# A Nanobody Against an IS5-Family Transposase from Halobacteria

The target is an IS5-family transposase from Halobacteria, and the sequence shown may be one domain of it.

Target sequence: MASLRRLAWMCRNLAKQHVDDPDVPAAPDGADGYAQWTQIALILFRVELEKSLRETEDYLNEMPGVLAVFDLDEAPHYSSFCRWENEYRMRELRRLLRA

Starting nanobody, numbered sequentially along the chain: QVQLQESGGGLVQAGGSLRLSCAASGNTSSINAYGWYRQAPGKEREFVAGISSRNTSYADSVKGRFTISRDNAKNTVYLQMNSLKPEDTAVYYCAALLLIDFRIYWGQGTQVTVSS

Predicted starting complex, target first:
């Protein structure tokens, strides 16, 4: 529990460092919209834990203390992770190819 | 894959200054952001400062005393630590975020000890 909260804080801080608007609330448009820092932080959390998309959703919902680090009351649906990971991976690939 | 190497740690008296360096090697063009973290004995690793092409940020406990900066030509990030306090004693770690693989890479750490 404590080590998972520590990992979550590290993911949150690194994600906020990457985005233009790090102070935007985690879900500014309610359950259908998540801030970019939140999306990135959750992706980093999943990858660092080496969990599947579904496992990560289940883990987060079982650990409200970890969800609270991301300023969330419930985990996003696993399909959101899939969309976000594809979108950010494509953005990074395009950036690297233009550089 | 990137490798990070911290340097510049050591023993300093309270009120003194140190400058930490973090040299990155490997796939450095893929790095999206750097951060400095620290861990004192018996405590959790905590955020100190971060930098990207977009912004910089600091933990409240170091604001006004520490400055993060980068030299892109040298792939190096710095932490200038002024007005050091015994509470700043810790192992300082450099971290790099790569979104292409969604991974955080860490250095080995450098010890900073501030004596009263």
């Amino acid at each position: 529990m404590a080590s998972l909260r520590r990992l979550a804080w590290m993911c949150r801080n690194l994600a906020k460092q990457h985005v233009d608007d790090p102070d935007v609330p985690a879900a500014p448009d309610g359950a259908d919209g998540y801030a970019q820092w939140t999306q990135i932080a959750l992706i980093l959390f999943r990858v660092e834990l080496e969990k599947s998309l579904r496992e990560t959703e289940d883990y987060l919902n079982e650990m409200p203390g970890v969800l609270a680090v991301f300023d969330l009351d419930e985990a996003p649906h696993y399909s959101s992770f899939c969309r976000w990971e594809n979108e950010y991976r494509m953005r990074e690939l395009r950036r690297l190819l233009r550089a | 894959q990137v490798q990070l190497q911290e340097s510049g740690g050591g023993l300093v008296q309270a009120g003194g200054s140190l400058r930490l360096s973090c040299a990155a090697s490997g796939n450095t063009s893929s790095i999206n952001a750097y951060g400095w973290y620290r861990q004192a004995p018996g405590k959790e690793r905590e955020f100190v400062a971060g930098i990207s092409s977009r912004n910089t940020s600091y933990a409240d406990s170091v604001k006004g005393r520490f400055t993060i900066s980068r030299d892109n030509a040298k792939n190096t990030v710095y932490l200038q630590m002024n007005s050091l306090k015994p509470e700043d004693t810790a192992v300082y770690y450099c971290a790099a975020l790569l979104l292409i693989d969604f991974r955080i890479y860490w250095g080995q750490g450098t010890q900073v000890t501030v004596s009263s």

Nobody measured binding here: the structures and the outcomes alike were computed by a structure prediction model.

## CDR3 meets the target's helices

Let's go straight to the first round, which carried two substitutions: Ser53 to Arg in CDR2 and Ile104 to Leu in CDR3. In this double variant, predicted recognition of the target was poorer than in the reference, which here was the starting design. Ser53 had made no steady contact with the target. Ile104 had packed against the target's Leu14 and Glu48, and its backbone had hydrogen-bonded to Glu48. The model could not place the variant with confidence, so we can't read its new contacts. Leucine is as greasy as isoleucine but branches differently, so it may have filled that spot less well, though Arg53 could equally have been at fault. The reference stayed as it was.

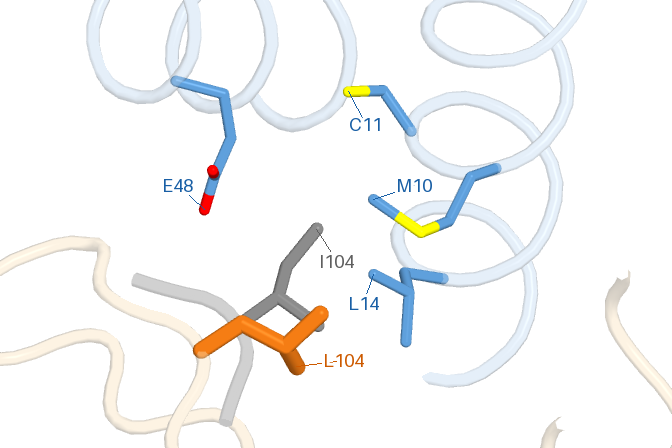
Close-up of Ile104 to Leu, with the old side chain in gray, the new one in orange and the target's Met10, Cys11, Leu14 and Glu48 in blue. Only one of the repeated predictions is pictured each time, with dashes for its possible hydrogen bonds; the discussion ignores those that don't recur across predictions.

The second round stayed in CDR3, with Ile100 to Ser and Arg103 to Asn. The predicted outcome of this pair was a loss of binding to the target. In the reference, Ile100 had packed on the target's Glu92, Leu93 and Leu96, while Arg103 had lain against Val47. Again the variant had no reliable placement. Serine is small and polar, so it probably could not replace the greasy contact Ile100 had made with the two leucines. How much Asn103 added to the damage is unknown. Neither substitution was kept.

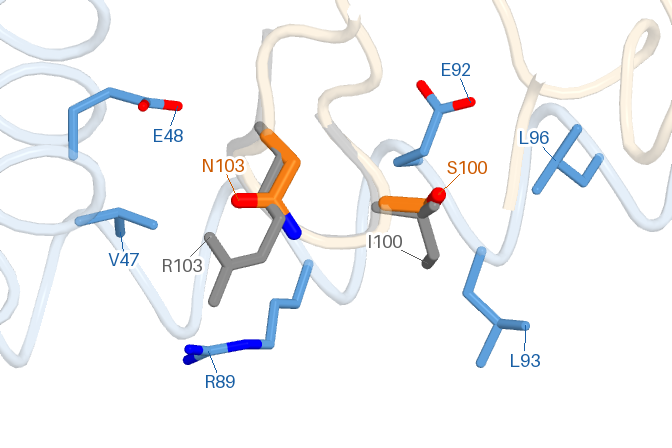
Close-up of Ile100 to Ser and Arg103 to Asn, with the target's Val47, Glu48, Arg89, Glu92, Leu93 and Leu96.

Next came Ser52 to Asp in CDR2, together with Phe102 to Trp in CDR3. Due to this pair, the predicted interaction was badly undermined. The side chain of Ser52 had hydrogen-bonded to the backbone of the target's Gln17 and had also packed on that residue. Phe102 had packed on Ile43, Val47, Glu85 and Tyr88. With no trustworthy pose for the variant, the fate of those contacts is open. One possibility is that tryptophan was simply too large for the space phenylalanine had occupied, but the pair can't be untangled. The reference was unchanged.

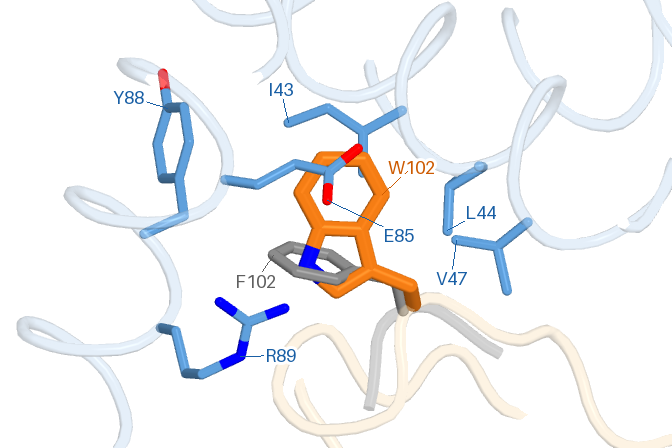
Close-up of Phe102 to Trp, laid onto the earlier design's pose, with the target's Ile43, Leu44, Val47, Glu85, Tyr88 and Arg89.

Position 102 came up again in the fourth round, now as Phe102 to Val, alongside Leu99 to Glu. The binder bearing both substitutions was predicted to underperform the running best by a wide margin. Leu99 had packed on the target's His18, Ile40 and Glu92, and Phe102 had sat where we just left it. The model gave no dependable arrangement for the new side chains. Here the likely problem is charge: Glu99 would have brought a negative group to a spot beside the target's own Glu92. Val102, a much smaller residue than phenylalanine, may have contributed too. Both were dropped.

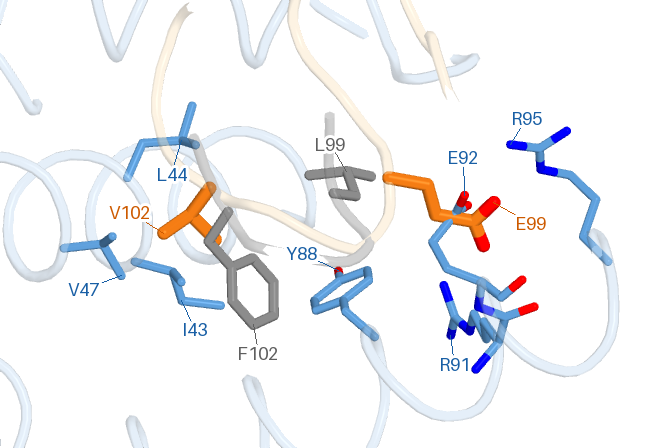
Close-up of Phe102 to Val and Leu99 to Glu, laid onto the earlier design's pose, with the target's Ile43, Leu44, Val47, Tyr88, Arg91, Glu92 and Arg95.

The fifth round paired Ser53 to Asp with Phe102 to Leu. The modeled complex suggested that these two, versus the running best, tightened binding to the target. Asp53, like the serine before it, made no steady contact. Leu102 still packed on the target's Ile43, Val47 and Glu85, and touched Arg89 where phenylalanine had touched Tyr88. Elsewhere, the backbone hydrogen bond from Ser29 to Arg95 disappeared. Leucine may suit this spot because it stays greasy while taking up less room than an aromatic ring, but no round tested it without Asp53. Both substitutions were carried forward, and this design became the reference.

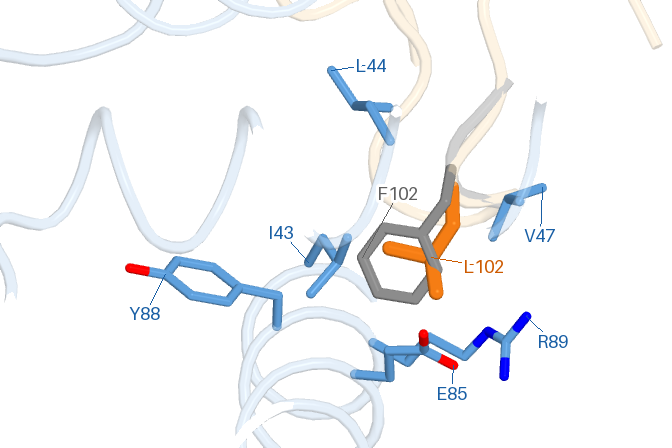
Close-up of Phe102 to Leu, with the target's Ile43, Leu44, Val47, Glu85, Tyr88 and Arg89.

Then we had a single substitution, Ile100 to Tyr. In the Tyr100 variant, predicted recognition of the target was poorer. That is awkward to explain, because the contacts looked healthy. Tyr100 still packed on the target's Glu92, Leu93 and Leu96, as isoleucine had, and its backbone even gained a hydrogen bond to Arg89. Nothing in the contact picture accounts for the drop. Ile100 remained.

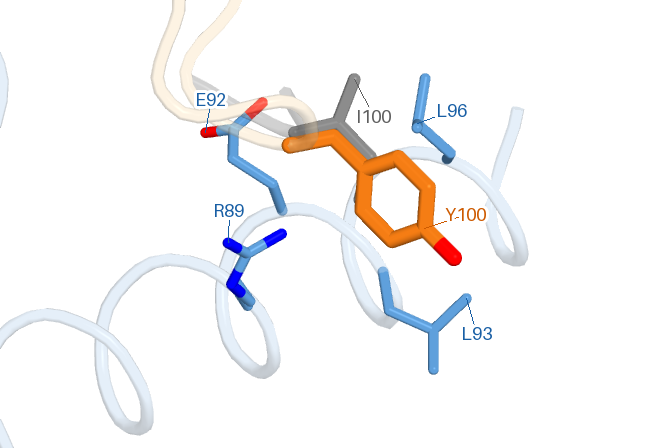
Close-up of Ile100 to Tyr, with the target's Arg89, Glu92, Leu93 and Leu96.

The seventh round combined Ser57 to Asp in CDR2 with Ile104 to Glu in CDR3. The predicted outcome was a large loss of binding to the target. Ser57 had hydrogen-bonded to Gln17 through its side chain, and Ile104 had kept its packing on Leu14 and Glu48 along with its backbone bond to Glu48. The variant's pose was too uncertain to interpret. Still, a glutamate at 104 would have put a negative charge next to the target's Glu48, and like charges repel. Asp57 may have mattered as well. The reference did not move.

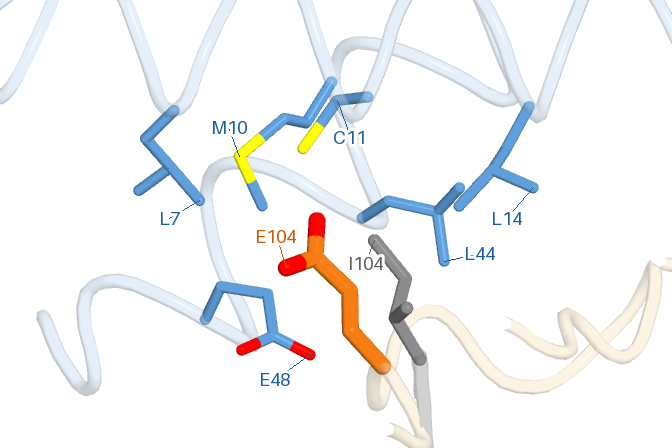
Close-up of Ile104 to Glu, laid onto the earlier design's pose, with the target's Leu7, Met10, Cys11, Leu14, Leu44 and Glu48.

Two CDR3 leucines changed in the following round: Leu97 to Thr and Leu99 to Ile. Due to this pair, the predicted interaction was heavily undermined. Leu97 had packed on the target's Leu14, His18 and Leu44, with Leu99 close by on His18, Ile40 and Glu92. No firm placement emerged for either replacement. Threonine is smaller and more polar than leucine, so it may have given up much of the greasy contact at 97. Whether Ile99 did harm of its own can't be told. Both leucines stayed.

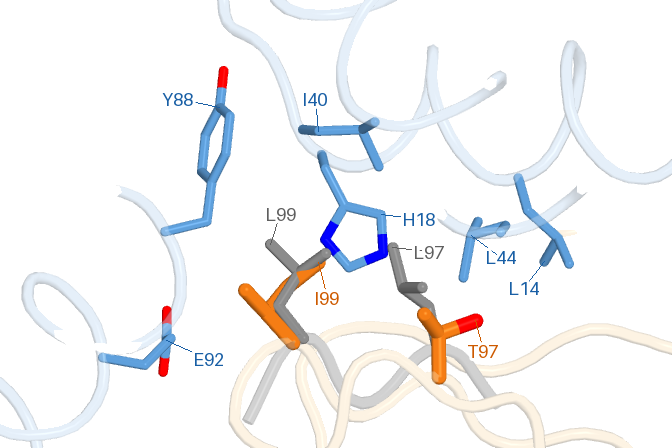
Close-up of Leu99 to Ile and Leu97 to Thr, with the target's Leu14, His18, Ile40, Leu44, Tyr88 and Glu92.

## CDR1, CDR2 and the CDR3 edge

Now we move to CDR1, with Ser30 to Gly and Gly35 to Arg. The binder bearing these substitutions was predicted to underperform the running best by far. Ser30 had packed on the target's Leu96, and Gly35 had only grazed Leu14. The model offered no clear view of the variant at the interface. A long, charged arginine facing a greasy leucine is a poor match, which may be the reason, although the loss of Ser30's side chain can't be excluded. The reference was retained.

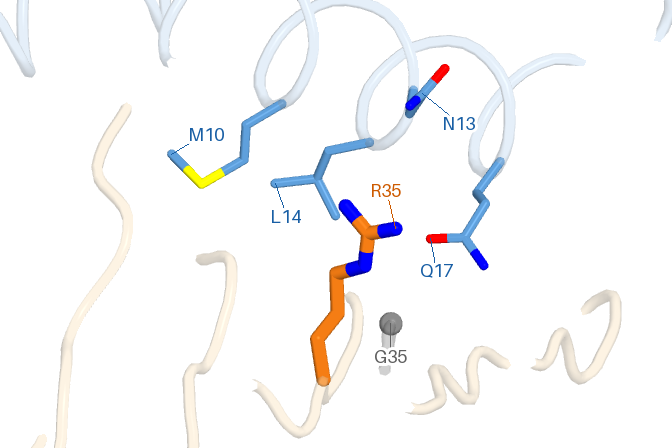
Close-up of Gly35 to Arg, with the target's Met10, Asn13, Leu14 and Gln17.

Round ten was one substitution in CDR2, Thr56 to Ile. The modeled complex suggested that it tightened binding to the target relative to the running best. Yet threonine had made only a glancing contact with Gln17, and isoleucine did just the same. The contacts don't explain the gain. Since this was the only substitution in the round, though, the predicted improvement belongs to it. Ile56 joined Asp53 and Leu102 in the reference.

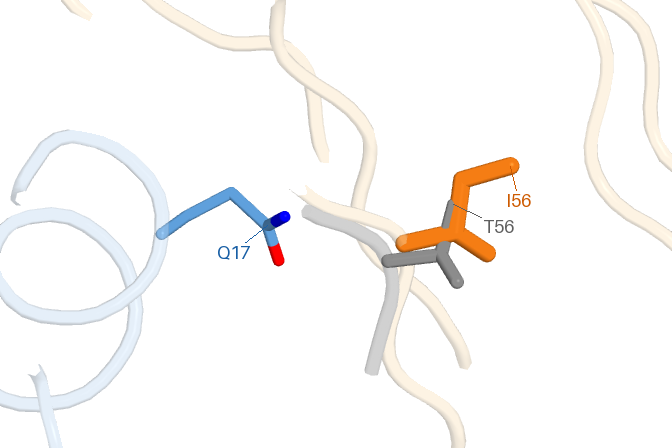
Close-up of Thr56 to Ile, with the target's Gln17.

Back in CDR3, the next round held Arg103 to Ile and Ile104 to Tyr. In this variant, predicted recognition of the target was much poorer. Arg103 had packed on Val47. Ile104 had packed on Cys11, Leu14 and Glu48, keeping its backbone hydrogen bond to Glu48. The new arrangement could not be modeled with confidence. Tyrosine is much bulkier than isoleucine and may not have fitted among those residues, but Ile103 shares the suspicion. Neither was adopted.

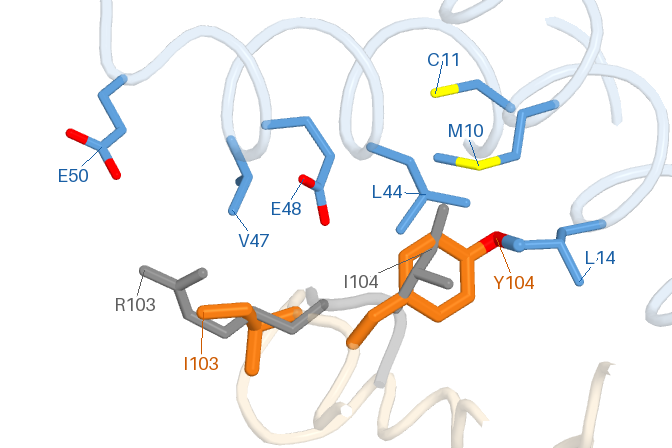
Close-up of Ile104 to Tyr and Arg103 to Ile, with the target's Met10, Cys11, Leu14, Leu44, Val47, Glu48 and Glu50.

Two prolines followed in CDR1: Ser30 to Pro and Gly35 to Pro. The predicted outcome was a large loss of binding to the target. This time there was a pose to examine. Pro30 kept the packing on Leu96, and Pro35 packed on Leu14, which glycine had merely brushed. The losses lay elsewhere: Ala33 no longer packed on Gln17, Phe47 came away from Asn13, and the backbone of Asn55 lost its hydrogen bond to Gln17. Proline stiffens the backbone, so the pair may have shifted neighboring parts of the binder. The reference held.

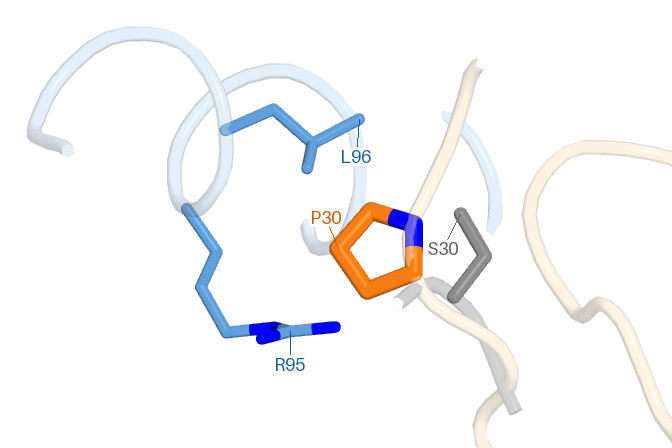
Close-up of Ser30 to Pro, with the target's Arg95 and Leu96.

Round thirteen brought Ile51 to Trp in CDR2 and Leu98 to Val in CDR3. Due to this pair, the predicted interaction was reinforced. Trp51 only skimmed Gln17, exactly as Ile51 had, and position 98 made no steady contact before or after. Elsewhere, Leu97 picked up packing on His18 while Ser30 lost its packing on Leu96. That even exchange doesn't account for the gain, and the credit can't be divided between the two. Trp51 and Val98 both entered the reference.

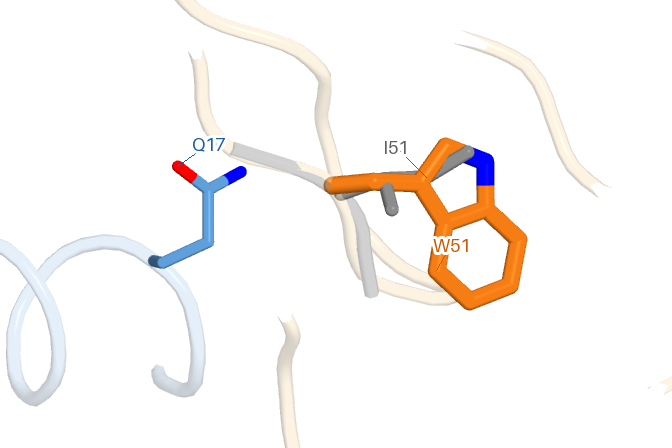
Close-up of Ile51 to Trp, with the target's Gln17.

Next were Ser57 to Pro and Arg103 to Lys. The binder bearing them was predicted to fall far short of the running best. Ser57 gave up its side-chain hydrogen bond to Gln17, and Pro57 merely packed there. Lys103 lost the packing on Val47 and just brushed Leu44 and Glu48. Asn55 gained side-chain hydrogen bonds to the backbone of Lys16 and Val19, but lost both its backbone and side-chain bonds to Gln17. Ala33 also stopped packing on Gln17. Proline's side chain cannot hydrogen-bond, which may explain part of this result. Ser57 and Arg103 stayed in place.

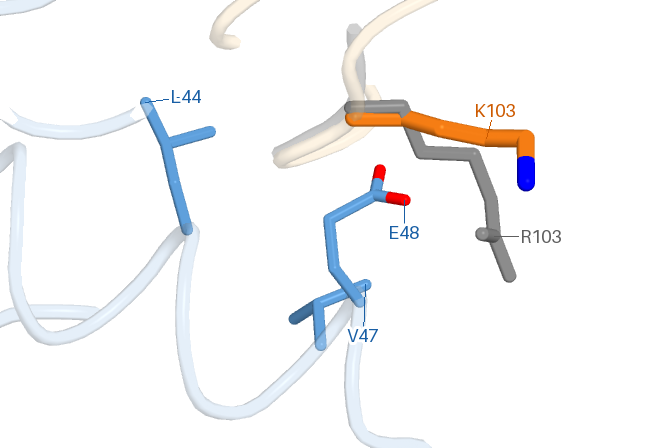
Close-up of Arg103 to Lys, with the target's Leu44, Val47 and Glu48.

The following round had Ser29 to Tyr in CDR1 and Gly50 to Glu in CDR2. The modeled complex suggested that the pair greatly loosened binding to the target. Ser29 had lightly touched Arg95 and Leu96, while the backbone of Gly50 had hydrogen-bonded to Gln17. The variant's contacts could not be resolved. Glycine has no bulky side chain, so a glutamate at 50 may have crowded a tight spot, with Tyr29 as a second suspect. Nothing was carried over.

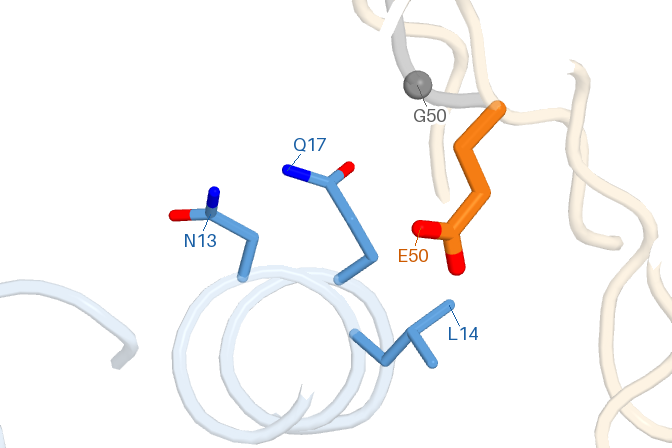
Close-up of Gly50 to Glu, with the target's Asn13, Leu14 and Gln17.

Position 51 then returned alone, as Trp51 to Thr. In the Thr51 variant, predicted recognition of the target was poorer. On paper it had gained contacts: a backbone hydrogen bond from Thr51 to Gln17, and one from the side chain of Asn55 to the backbone of Val19. Those additions don't explain the decline. What the round does show is that, with all else equal, the model preferred tryptophan to threonine here. Trp51 was kept.

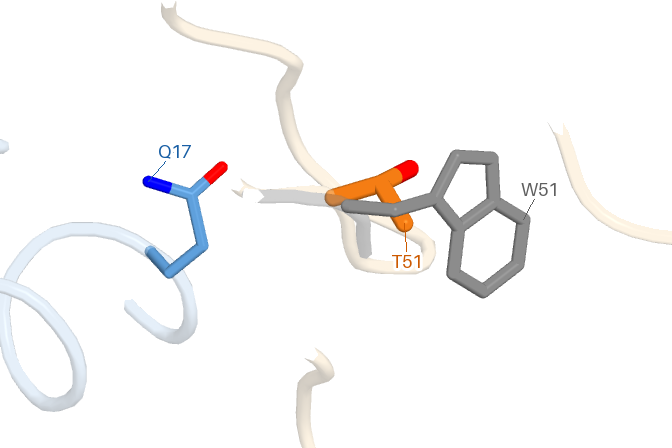
Close-up of Trp51 to Thr, with the target's Gln17.

Another single substitution followed, Ile100 to Arg. Its predicted outcome was no real change in binding to the target. Ile100 had packed on Arg89, Glu92, Leu93 and Leu96, whereas Arg100 held on to Leu96 alone. Meanwhile, the binder's Glu44 formed a salt bridge with the target's Arg6, which may have offset the lost packing. With no clear advantage, Arg100 was not adopted.

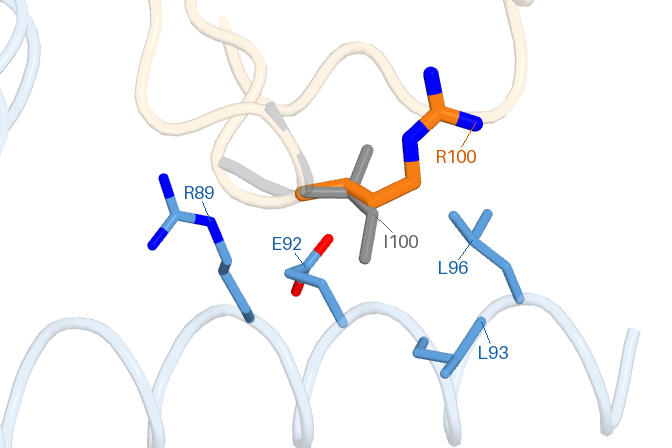
Close-up of Ile100 to Arg, with the target's Arg89, Glu92, Leu93 and Leu96.

The last round put isoleucine at two places, Ser30 to Ile in CDR1 and Arg54 to Ile in CDR2. Due to this pair, the predicted interaction was severely undermined. Ile30 packed on Leu96, which serine had only touched, and Ile54 still packed on Val19 and Asp20. But Arg54's side-chain hydrogen bond to the backbone of His18 was gone, and so was its salt bridge with Asp20. Asn55 exchanged its side-chain bond to Gln17 for one to the backbone of Val19. An uncharged isoleucine cannot form a salt bridge, so the change at 54 is a plausible cause, though Ile30 came with it.

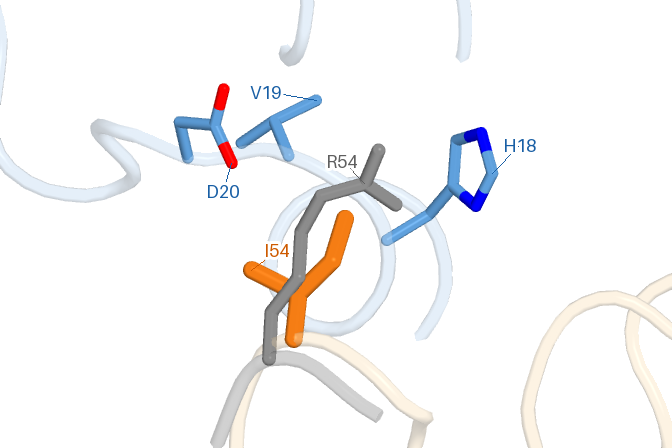
Close-up of Arg54 to Ile, with the target's His18, Val19 and Asp20.

The overall best was therefore the design from round thirteen, carrying Ile51 to Trp, Ser53 to Asp, Thr56 to Ile, Leu98 to Val and Phe102 to Leu. It was predicted to bind far better than the starting nanobody.

Final nanobody: QVQLQESGGGLVQAGGSLRLSCAASGNTSSINAYGWYRQAPGKEREFVAGWSDRNISYADSVKGRFTISRDNAKNTVYLQMNSLKPEDTAVYYCAALVLIDLRIYWGQGTQVTVSS

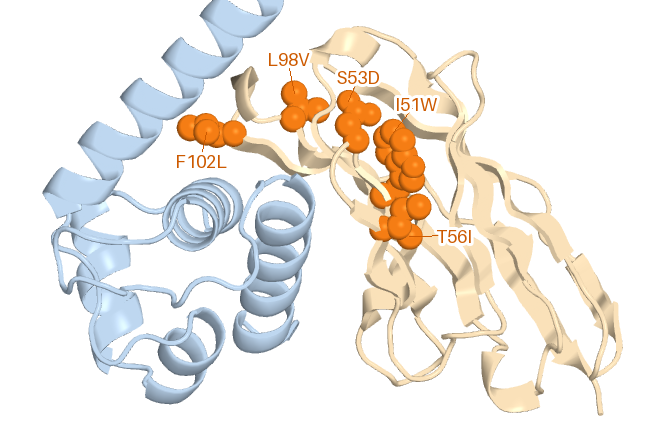
The whole final complex, with the target in pale blue, the binder in pale orange and the side chains that differ from the start as orange spheres.

## What this target wants from a binder

The predictions favor a greasy CDR3 set against the target's helices. Leu97, Leu99, Ile100, Leu102 and Ile104 carry most of that surface. At 102, leucine was in an improved design, while tryptophan and valine were in much weaker ones, which hints at a medium-sized greasy side chain. Each had a partner, however, so the hint stays tentative. At 104, leucine, glutamate and tyrosine all appeared in poorer pairs, so isoleucine is the safe choice. Position 100 is more forgiving: arginine alone matched isoleucine, but tyrosine alone did worse. Near the target's Glu48 and Glu92, acidic side chains are best avoided.

CDR2 needs polar side chains that can reach Gln17 and the loop after it. Ser52, Asn55 and Ser57 hydrogen-bond to Gln17, and Arg54 pairs with Asp20. Replacing Ser52, Arg54 or Ser57 always coincided with a large predicted loss, though always alongside another substitution. Gly50 is best left small. Tryptophan at 51 and isoleucine at 56 are favored, even though their contacts don't show why.

In CDR1, the predictions favor leaving Ser30 and Gly35 alone, since every pair that altered them fared much worse. Arg103, beside Val47, also looks worth keeping: asparagine, isoleucine and lysine all came in weaker pairs. The broader lesson is that contacts are an incomplete guide. Tyr100 and Thr51 each gained a hydrogen bond and still lost ground, while Ile56 gained ground with no new contact at all.